Scientist: The target is an anti-sigma factor antagonist from Herbaspirillum, possibly just one domain of it. Where does our nanobody sit?

Colleague: On a mostly helical surface with adjoining loops. The complexes are modelled, so every structure and binding outcome here is computed rather than measured.

Scientist: Here is the target: MKLETSQNDGVMIVRASGRLDANGAGEFVVQLREQCDGTAKKLILDFSGLTELGSAGLRVLYLLSKKTKGARDCLLVAGMRPCVRDVFDDTGFVALYKVVDTVEECLHASHA

And here is the starting nanobody, numbered sequentially rather than by an antibody scheme: QVQLVESGGGLVQAGGSLRLSCAASGFIISLRTMRWYRQAPGKEREWVAAIGRLGFKTYYADSVKGRFTISRDNAKNTVYLQMNSLKPEDTAVYYCNVLISLGGFDIDWYWGQGTQVTVSA

In silico complex, binder last:
């Protein structure tokens, strides 16, 4: 599990690569805590490099959605591969995160 | 309770076809997303295809897109995987899977015992 972060104009982009399984979920939390200061107005999770979403990963994403207090429009997921998107749809996480195809779409949607 | 039983595997030559079946009991498949995974010797289990509860939403791995078709028969409580243009790299044990929420955030993954598919060159 590897995170790459960038922040501009109150928008934090977190690119996750690898697997959000039992081990990867723990690494995700640690790296997110180290790389994010919590000042962003909008959080975009770029999952284009994510190859698996397991029960541990779902638990982390649920807890993250609760901590942000944000409206669904402030918490976005982009670039999900079919194997991840299937699970995301099936578990109802579209109620917690706004789903878009690309990071660019997230940036464009902030003007709508 | 929840049971998934795969069948239809076997030995086939490259370019051939097989249809796998997954008979489900203990739940109604039309209310759930149903999935196929596969595992080759020495490799991690790999997601292959899924069919959503509305029936029109299907998902495929890039490696099988255009060759495999997932479908279901709600009356028989059975999910199918039609595999065409089979390649040696499709050789694996194929597993059926369902995800059932037990309440709130508590989610269980149910697996069948698997059916062996072997594709000879």
């Amino acid at each position: 599990m590897k995170l790459e972060t960038s922040q501009n104009d109150g928008v934090m982009i977190v690119r996750a690569s690898g697997r959000l399984d039992a081990n990867g979920a723990g690494e995700f939390v640690v790296q997110l805590r180290e790389q994010c200061d919590g000042t962003a107005k909008k959080l975009i999770l770029d999952f284009s490099g994510l190859t698996e979403l397991g029960s541990a990963g779902l638990r982390v994403l649920y807890l993250l959605s609760k901590k942000t207090k944000g409206a669904r429009d402030c918490l976005l997921v982009a670039g999900m591969r079919p194997c991840v998107r299937d699970v995301f749809d099936d578990t109802g996480f579209v109620a917690l995160y706004k789903v878009v195809d690309t990071v660019e779409e997230c940036l464009h949607a902030s003007h709508a | 309770q929840v049971q998934l039983v795969e069948s239809g595997g076997g030995l086939v030559q490259a370019g051939g076809s097989l249809r796998l079946s997954c008979a489900a009991s203990g739940f109604i498949i039309s209310l759930r997303t149903m999935r196929w995974y596969r595992q080759a010797p020495g490799k991690e289990r790999e997601w292959v295809a899924a069919i959503g509860r509305l029936g029109f939403k299907t998902y495929y791995a890039d490696s099988v897109k255009g060759r495999f078709t997932i479908s279901r028969d709600n009356a028989k409580n059975t999910v199918y995987l039609q595999m065409n243009s089979l390649k040696p790299e499709d050789t694996a044990v194929y597993y059926c899977n369902v995800l059932i929420s037990l309440g709130g955030f508590d989610i269980d993954w149910y697996w069948g015992q698997g059916t062996q598919v072997t594709v000879s060159a």

Each trial alters the parent, the best design so far. Does binding rise after Trp109Glu, in CDR3?

Colleague: No, it is predicted to fall. Tryptophan hydrogen-bonds to the target's Ser55 and rests against its Val87, while the glutamate variant has no dependable pose. This parent may need the ring's nonpolar contact.

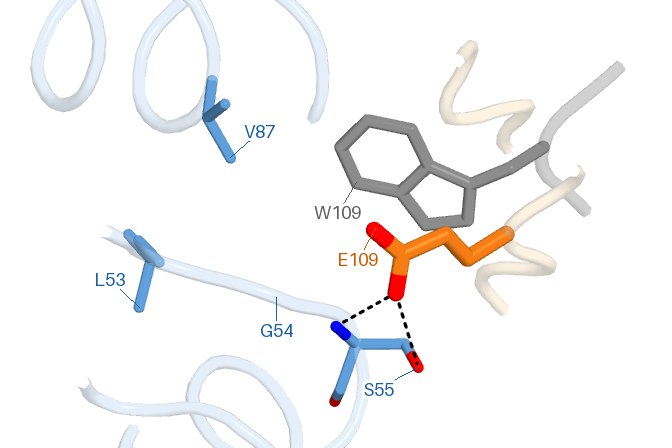
Trp109Glu near target Ser55 and Val87, with the old side chain gray, the new one orange and target residues blue. Here and below, any dashes link polar atoms that lie close in one sampled model; the text follows the consensus of the predictions, so the two can differ.

Scientist: Could Lys57Thr, in CDR2, give a tighter hold?

Colleague: No, the predicted hold stays similar, and the parent keeps lysine. It forms a salt bridge with the target's Asp89 but sits near its positive Arg85, whereas threonine makes no lasting contact. Losing an attraction and a repulsion together may cancel out.

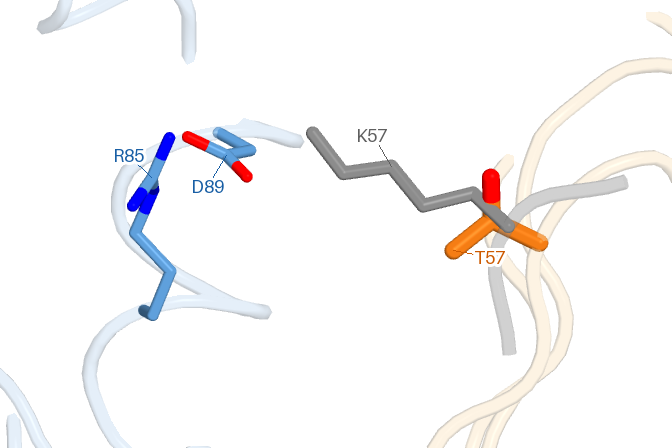
Lys57Thr with target Arg85 and Asp89.

Scientist: Is Thr33Asn, in CDR1, an upgrade?

Colleague: Yes, a large predicted upgrade, and it joins the parent. Threonine touches and hydrogen-bonds to the target's Asp90. Asparagine still lies against that residue, bonding to it through the binder's backbone, and adds hydrogen bonds to the target's Asp86, including its backbone. The amide, both donor and acceptor, seems well matched to this acidic pair.

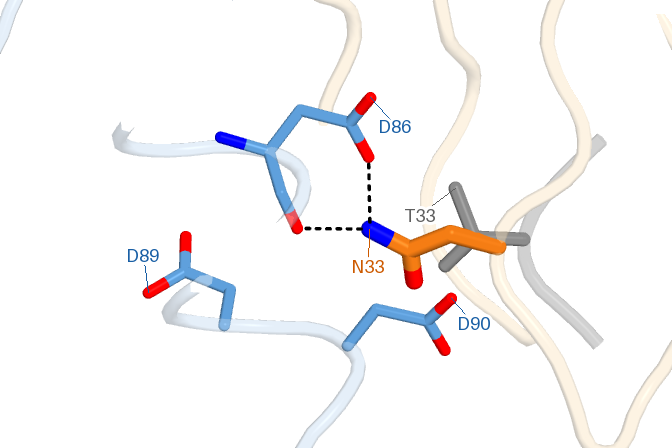
Thr33Asn with target Asp86, Asp89 and Asp90.

Scientist: With Tyr59Lys, in CDR2, would the binder hold on more firmly?

Colleague: No, far less firmly in the prediction. Tyrosine lies against the target's Arg85 and Asp86 and hydrogen-bonds to its Asp89. With lysine, no reliable complex emerges. A flexible, charged chain probably cannot replace that broad ring, even with acids nearby.

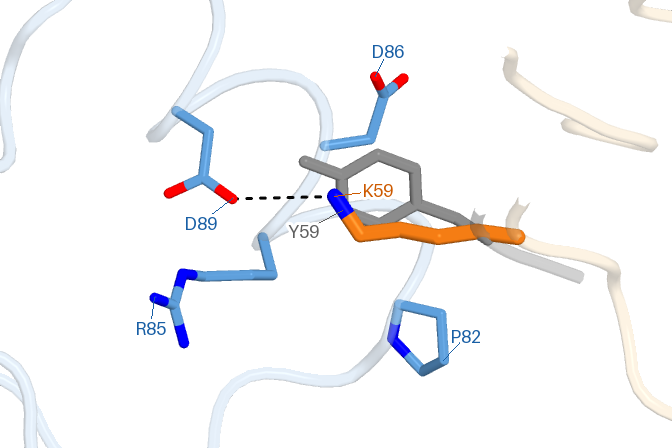
Tyr59Lys with target Arg85, Asp86 and Asp89.

Scientist: Is binding diminished in the Ala50Val variant, also in CDR2?

Colleague: Yes, predicted binding is diminished. Both side chains touch the target's Asp86, but with valine the pose shifts. Despite some new contacts elsewhere, the binder's Asn33 and Arg53 lose hydrogen bonds involving backbone atoms. There seems to be too little room for a branched side chain.

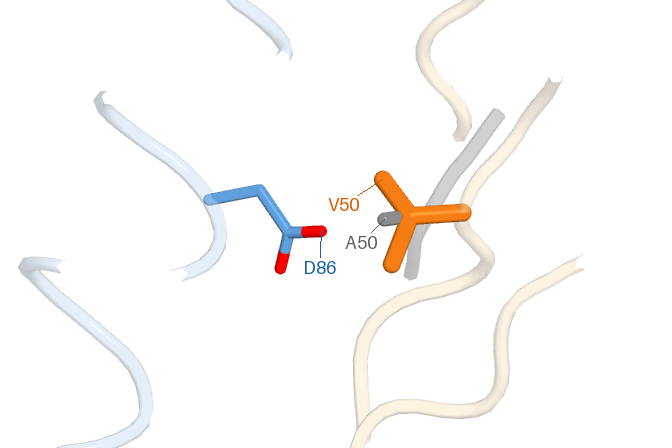
Ala50Val with target Asp86.

Scientist: Does binding rise after Asn33Lys?

Colleague: No, it is expected to fall. Lysine touches the target's Asp86 and Asp90 and forms a salt bridge with the former, but asparagine's hydrogen bonds disappear. The binder's Arg53 also loses its bonds to the target's Asp90. Opposite charge apparently does not make up for well-placed hydrogen bonds.

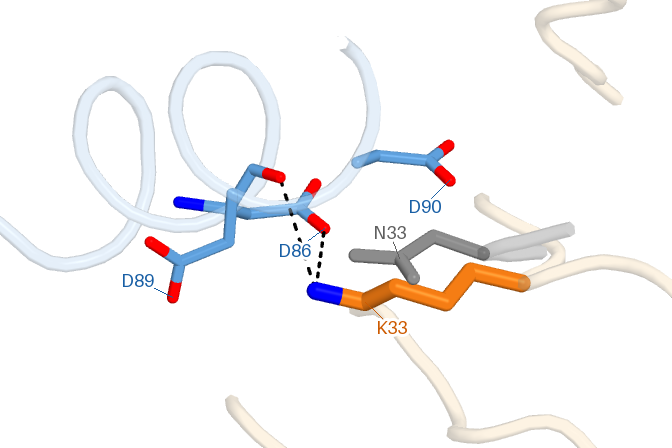
Asn33Lys with target Asp86, Asp89 and Asp90.

Scientist: Could Asn33Leu give a tighter hold?

Colleague: No, a much looser predicted hold, with no trustworthy pose. Leucine is close to asparagine in size, but its side chain cannot hydrogen-bond. It would probably shield the target's Asp86 and Asp90 from water without offering them a partner.

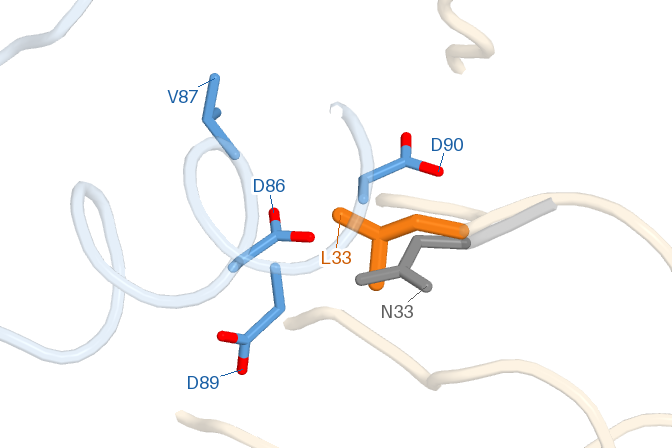
Asn33Leu laid onto the parent's pose, with target Asp86 and Asp90.

Scientist: Is Trp109Glu an upgrade on the parent that carries Asn33?

Colleague: Yes, this time a predicted upgrade, and it is kept. Here tryptophan touches the target's Gly54 rather than its Val87, and hydrogen-bonds to its Ser55. Glutamate bonds to that serine too, including its backbone, though it sits near the target's negative Glu52. The binder's Arg45 gains a salt bridge to that acid, while its Lys57 loses one to the target's Asp89. Asn33 is the only sequence difference from the earlier attempt, so it may anchor the binder enough to make the ring dispensable.

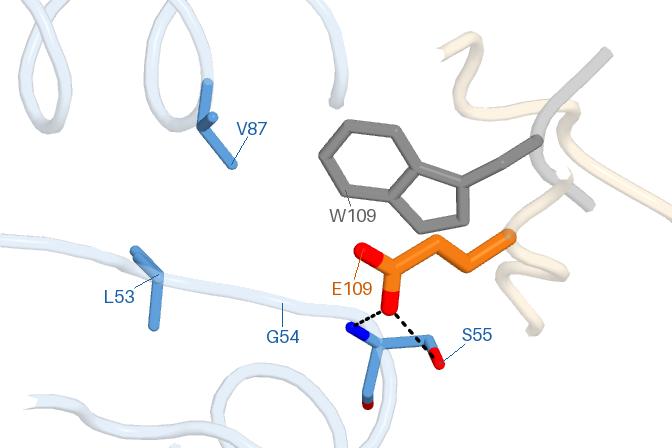
Trp109Glu with target Gly54, Ser55 and Val87.

Scientist: With Gly104Pro, in CDR3, would the binder hold on more firmly?

Colleague: No, less firmly in the model. Glycine has no persistent contact, and proline gains one with the target's Tyr62. But the binder's neighboring Phe105 comes away from the target's Phe93 and Leu96. Proline's rigid backbone may keep the loop from seating that ring.

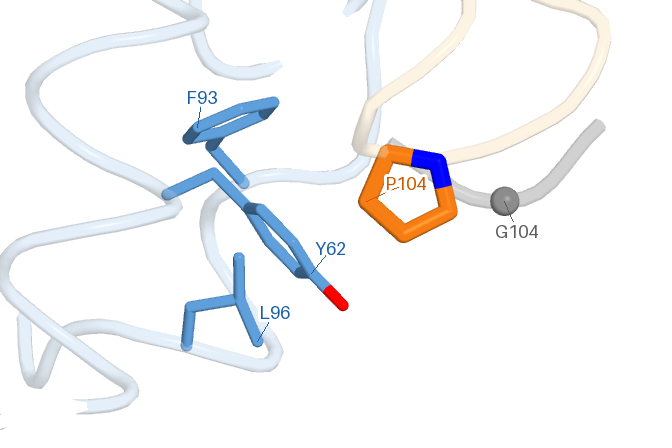
Gly104Pro with target Tyr62, Phe93 and Leu96, the parent laid onto the new pose.

Scientist: Is binding diminished in the Phe105Gly variant?

Colleague: Yes, computed binding is diminished. Phenylalanine nestles against the target's Tyr62, Phe93 and Leu96, while glycine only grazes its Arg59 and Tyr62. Removing the side chain likely leaves that hydrophobic patch uncovered.

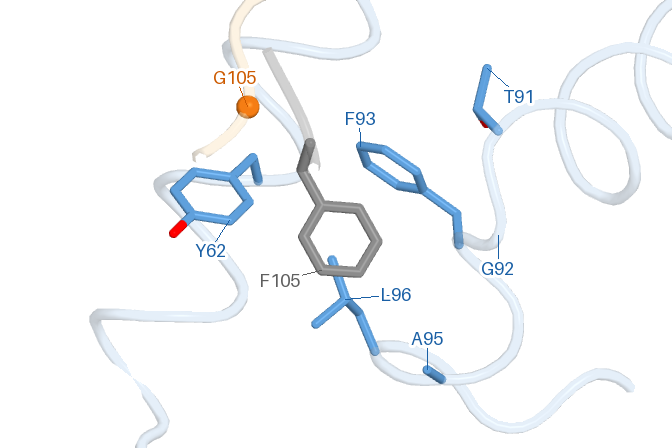
Phe105Gly with target Tyr62, Phe93 and Leu96.

Scientist: Does binding rise after Ile107Phe, further along CDR3?

Colleague: Yes, it is predicted to rise, and the parent takes this change. Both residues contact the target's Leu58 and Thr91, but phenylalanine adds a hydrogen bond from its own backbone to the target's Arg59. The binder's Leu99 also trades contact with the target's Thr91 for its Leu58. The larger ring may fill this space better and settle the loop.

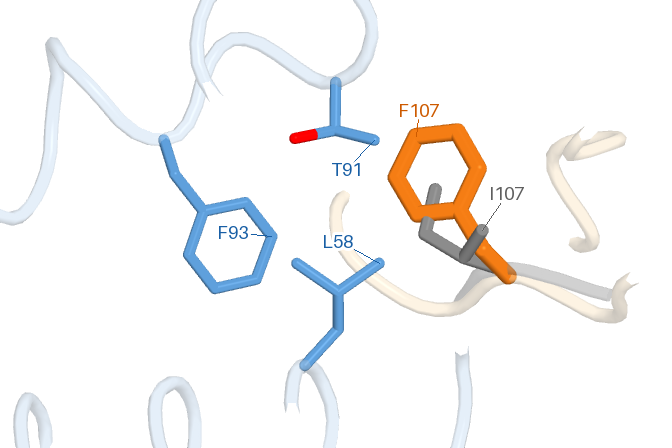
Ile107Phe with target Leu58, Thr91 and Phe93.

Scientist: Could Arg32His, in CDR1, give a tighter hold?

Colleague: No, the modelled hold is looser. Arginine forms a salt bridge with the target's Asp90 and hydrogen-bonds to its backbone. Histidine, shorter and mostly uncharged, scarcely reaches it.

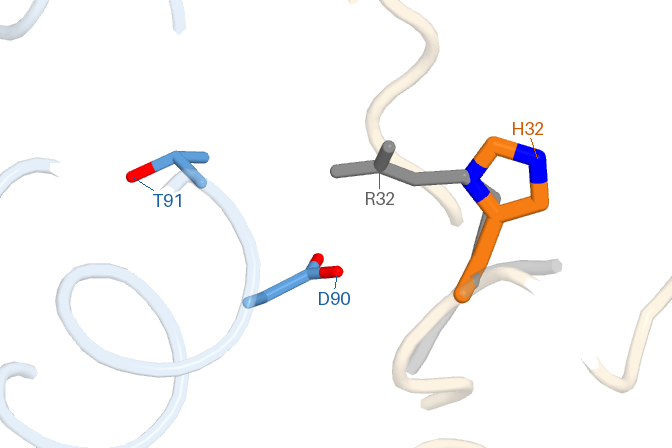
Arg32His with target Asp90 and Thr91.

Scientist: Is Arg35Gly, at the end of CDR1, an upgrade?

Colleague: No, a large predicted downgrade. Arginine makes salt bridges to both Asp86 and Asp90 on the target, and with glycine the binder finds no convincing pose. One side chain tying together both acids looks like a central anchor.

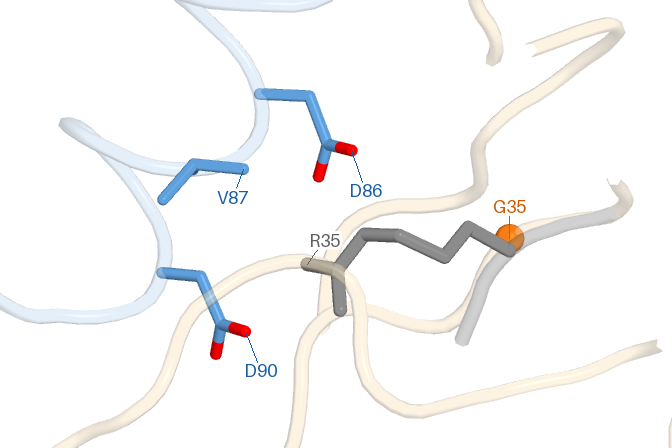
Arg35Gly laid onto the parent's pose, with target Asp86, Val87 and Asp90.

Scientist: With Leu99Asp, in CDR3, would the binder hold on more firmly?

Colleague: No, it is expected to hold far less firmly. Leucine fits against the target's Ser55, Leu58 and Val87, while the aspartate variant's placement is uncertain. Burying a charge on that largely nonpolar surface is probably costly.

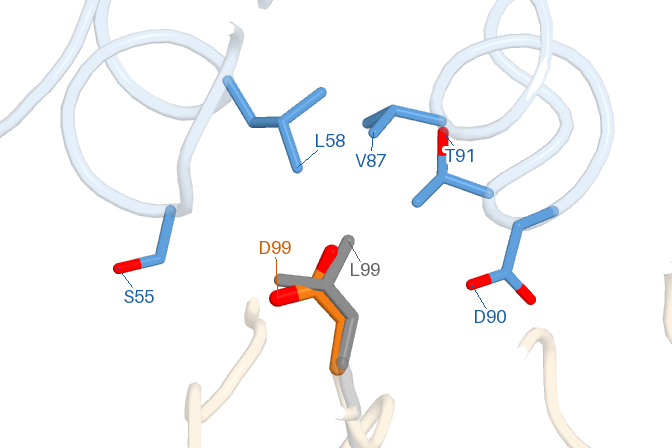
Leu99Asp laid onto the parent's pose, with target Ser55, Leu58 and Val87.

Scientist: Is binding diminished in the Phe107Val variant?

Colleague: Yes, greatly diminished in the prediction. Valine touches only the target's Ser55, giving up phenylalanine's contacts with its Leu58, Thr91 and Arg59. The binder's Leu99 loses the target's Leu58 too. Phenylalanine beats both isoleucine and valine, which suggests that this spot rewards bulk.

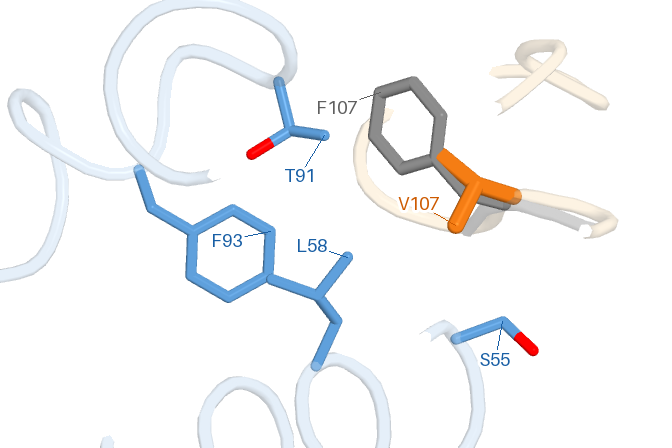
Phe107Val with target Ser55, Leu58 and Thr91.

Scientist: Does binding rise after Arg32Tyr?

Colleague: No, computed binding falls. Tyrosine only brushes the target's Asp90, so arginine's salt bridge and hydrogen bond are gone. As with histidine, a polar ring seems a poor substitute for a long, positive side chain.

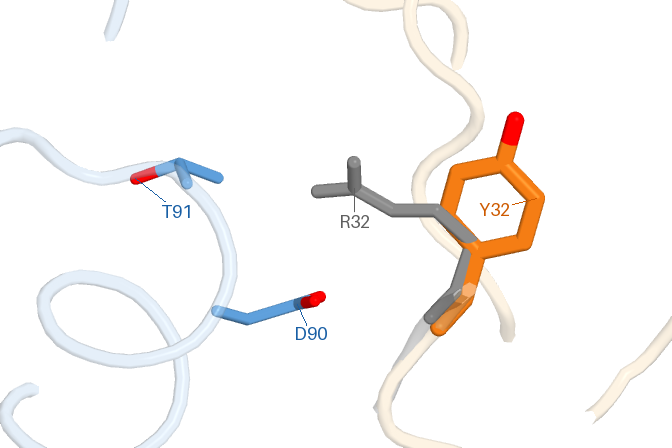
Arg32Tyr with target Asp90 and Thr91.

Scientist: Could Phe105Ile give a tighter hold?

Colleague: No, a looser one is predicted. Isoleucine keeps contact with the target's Tyr62 and Phe93 but misses its Gly92 and Leu96, and the binder's Phe107 loses its backbone bond to the target's Arg59. Being hydrophobic is apparently not enough without the ring's reach.

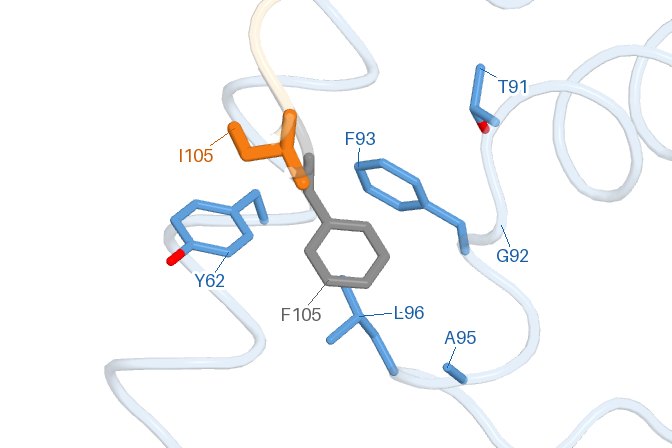
Phe105Ile with target Tyr62, Gly92, Phe93 and Leu96.

Scientist: Which design comes out best overall?

Colleague: Thr33Asn/Ile107Phe/Trp109Glu, which has a confidently modelled interface and is predicted to bind far better than the starting nanobody.

Its sequence is: QVQLVESGGGLVQAGGSLRLSCAASGFIISLRNMRWYRQAPGKEREWVAAIGRLGFKTYYADSVKGRFTISRDNAKNTVYLQMNSLKPEDTAVYYCNVLISLGGFDFDEYWGQGTQVTVSA

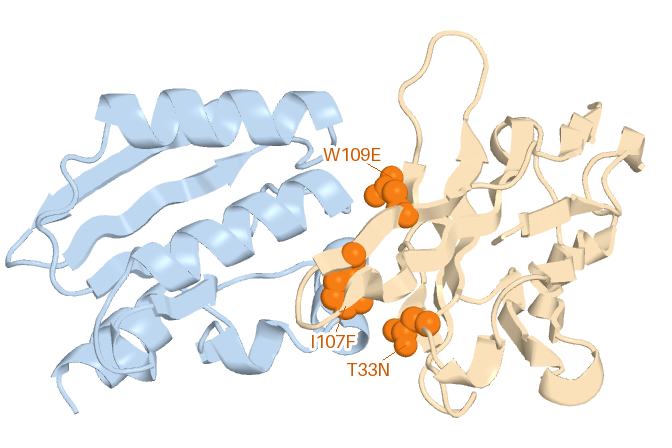
The whole final complex, with the target pale blue, the binder pale orange and the changed side chains as orange spheres.

Scientist: So what does this target want from a binder?

Colleague: The predictions favor polar partners for its acids and large hydrophobic side chains for the surface beside them. Around the target's Asp86 and Asp90, that means the binder's Arg32 and Arg35 for salt bridges, Asn33 for hydrogen bonds, a small Ala50, and Tyr59, which also reaches the target's Asp89.

In CDR3, they favor Leu99 and Phe107 against the target's Leu58, and Phe105 across its Tyr62, Phe93 and Leu96, with a flexible Gly104 alongside. The binder's Glu109 suits the target's Ser55, but helps only in the parent that already has Asn33.

They disfavor lysine or leucine at binder position 33, lysine at 59, extra bulk at 50, a negative charge at 99, proline at 104, and giving up the arginines at 32 and 35 or the rings at 105 and 107.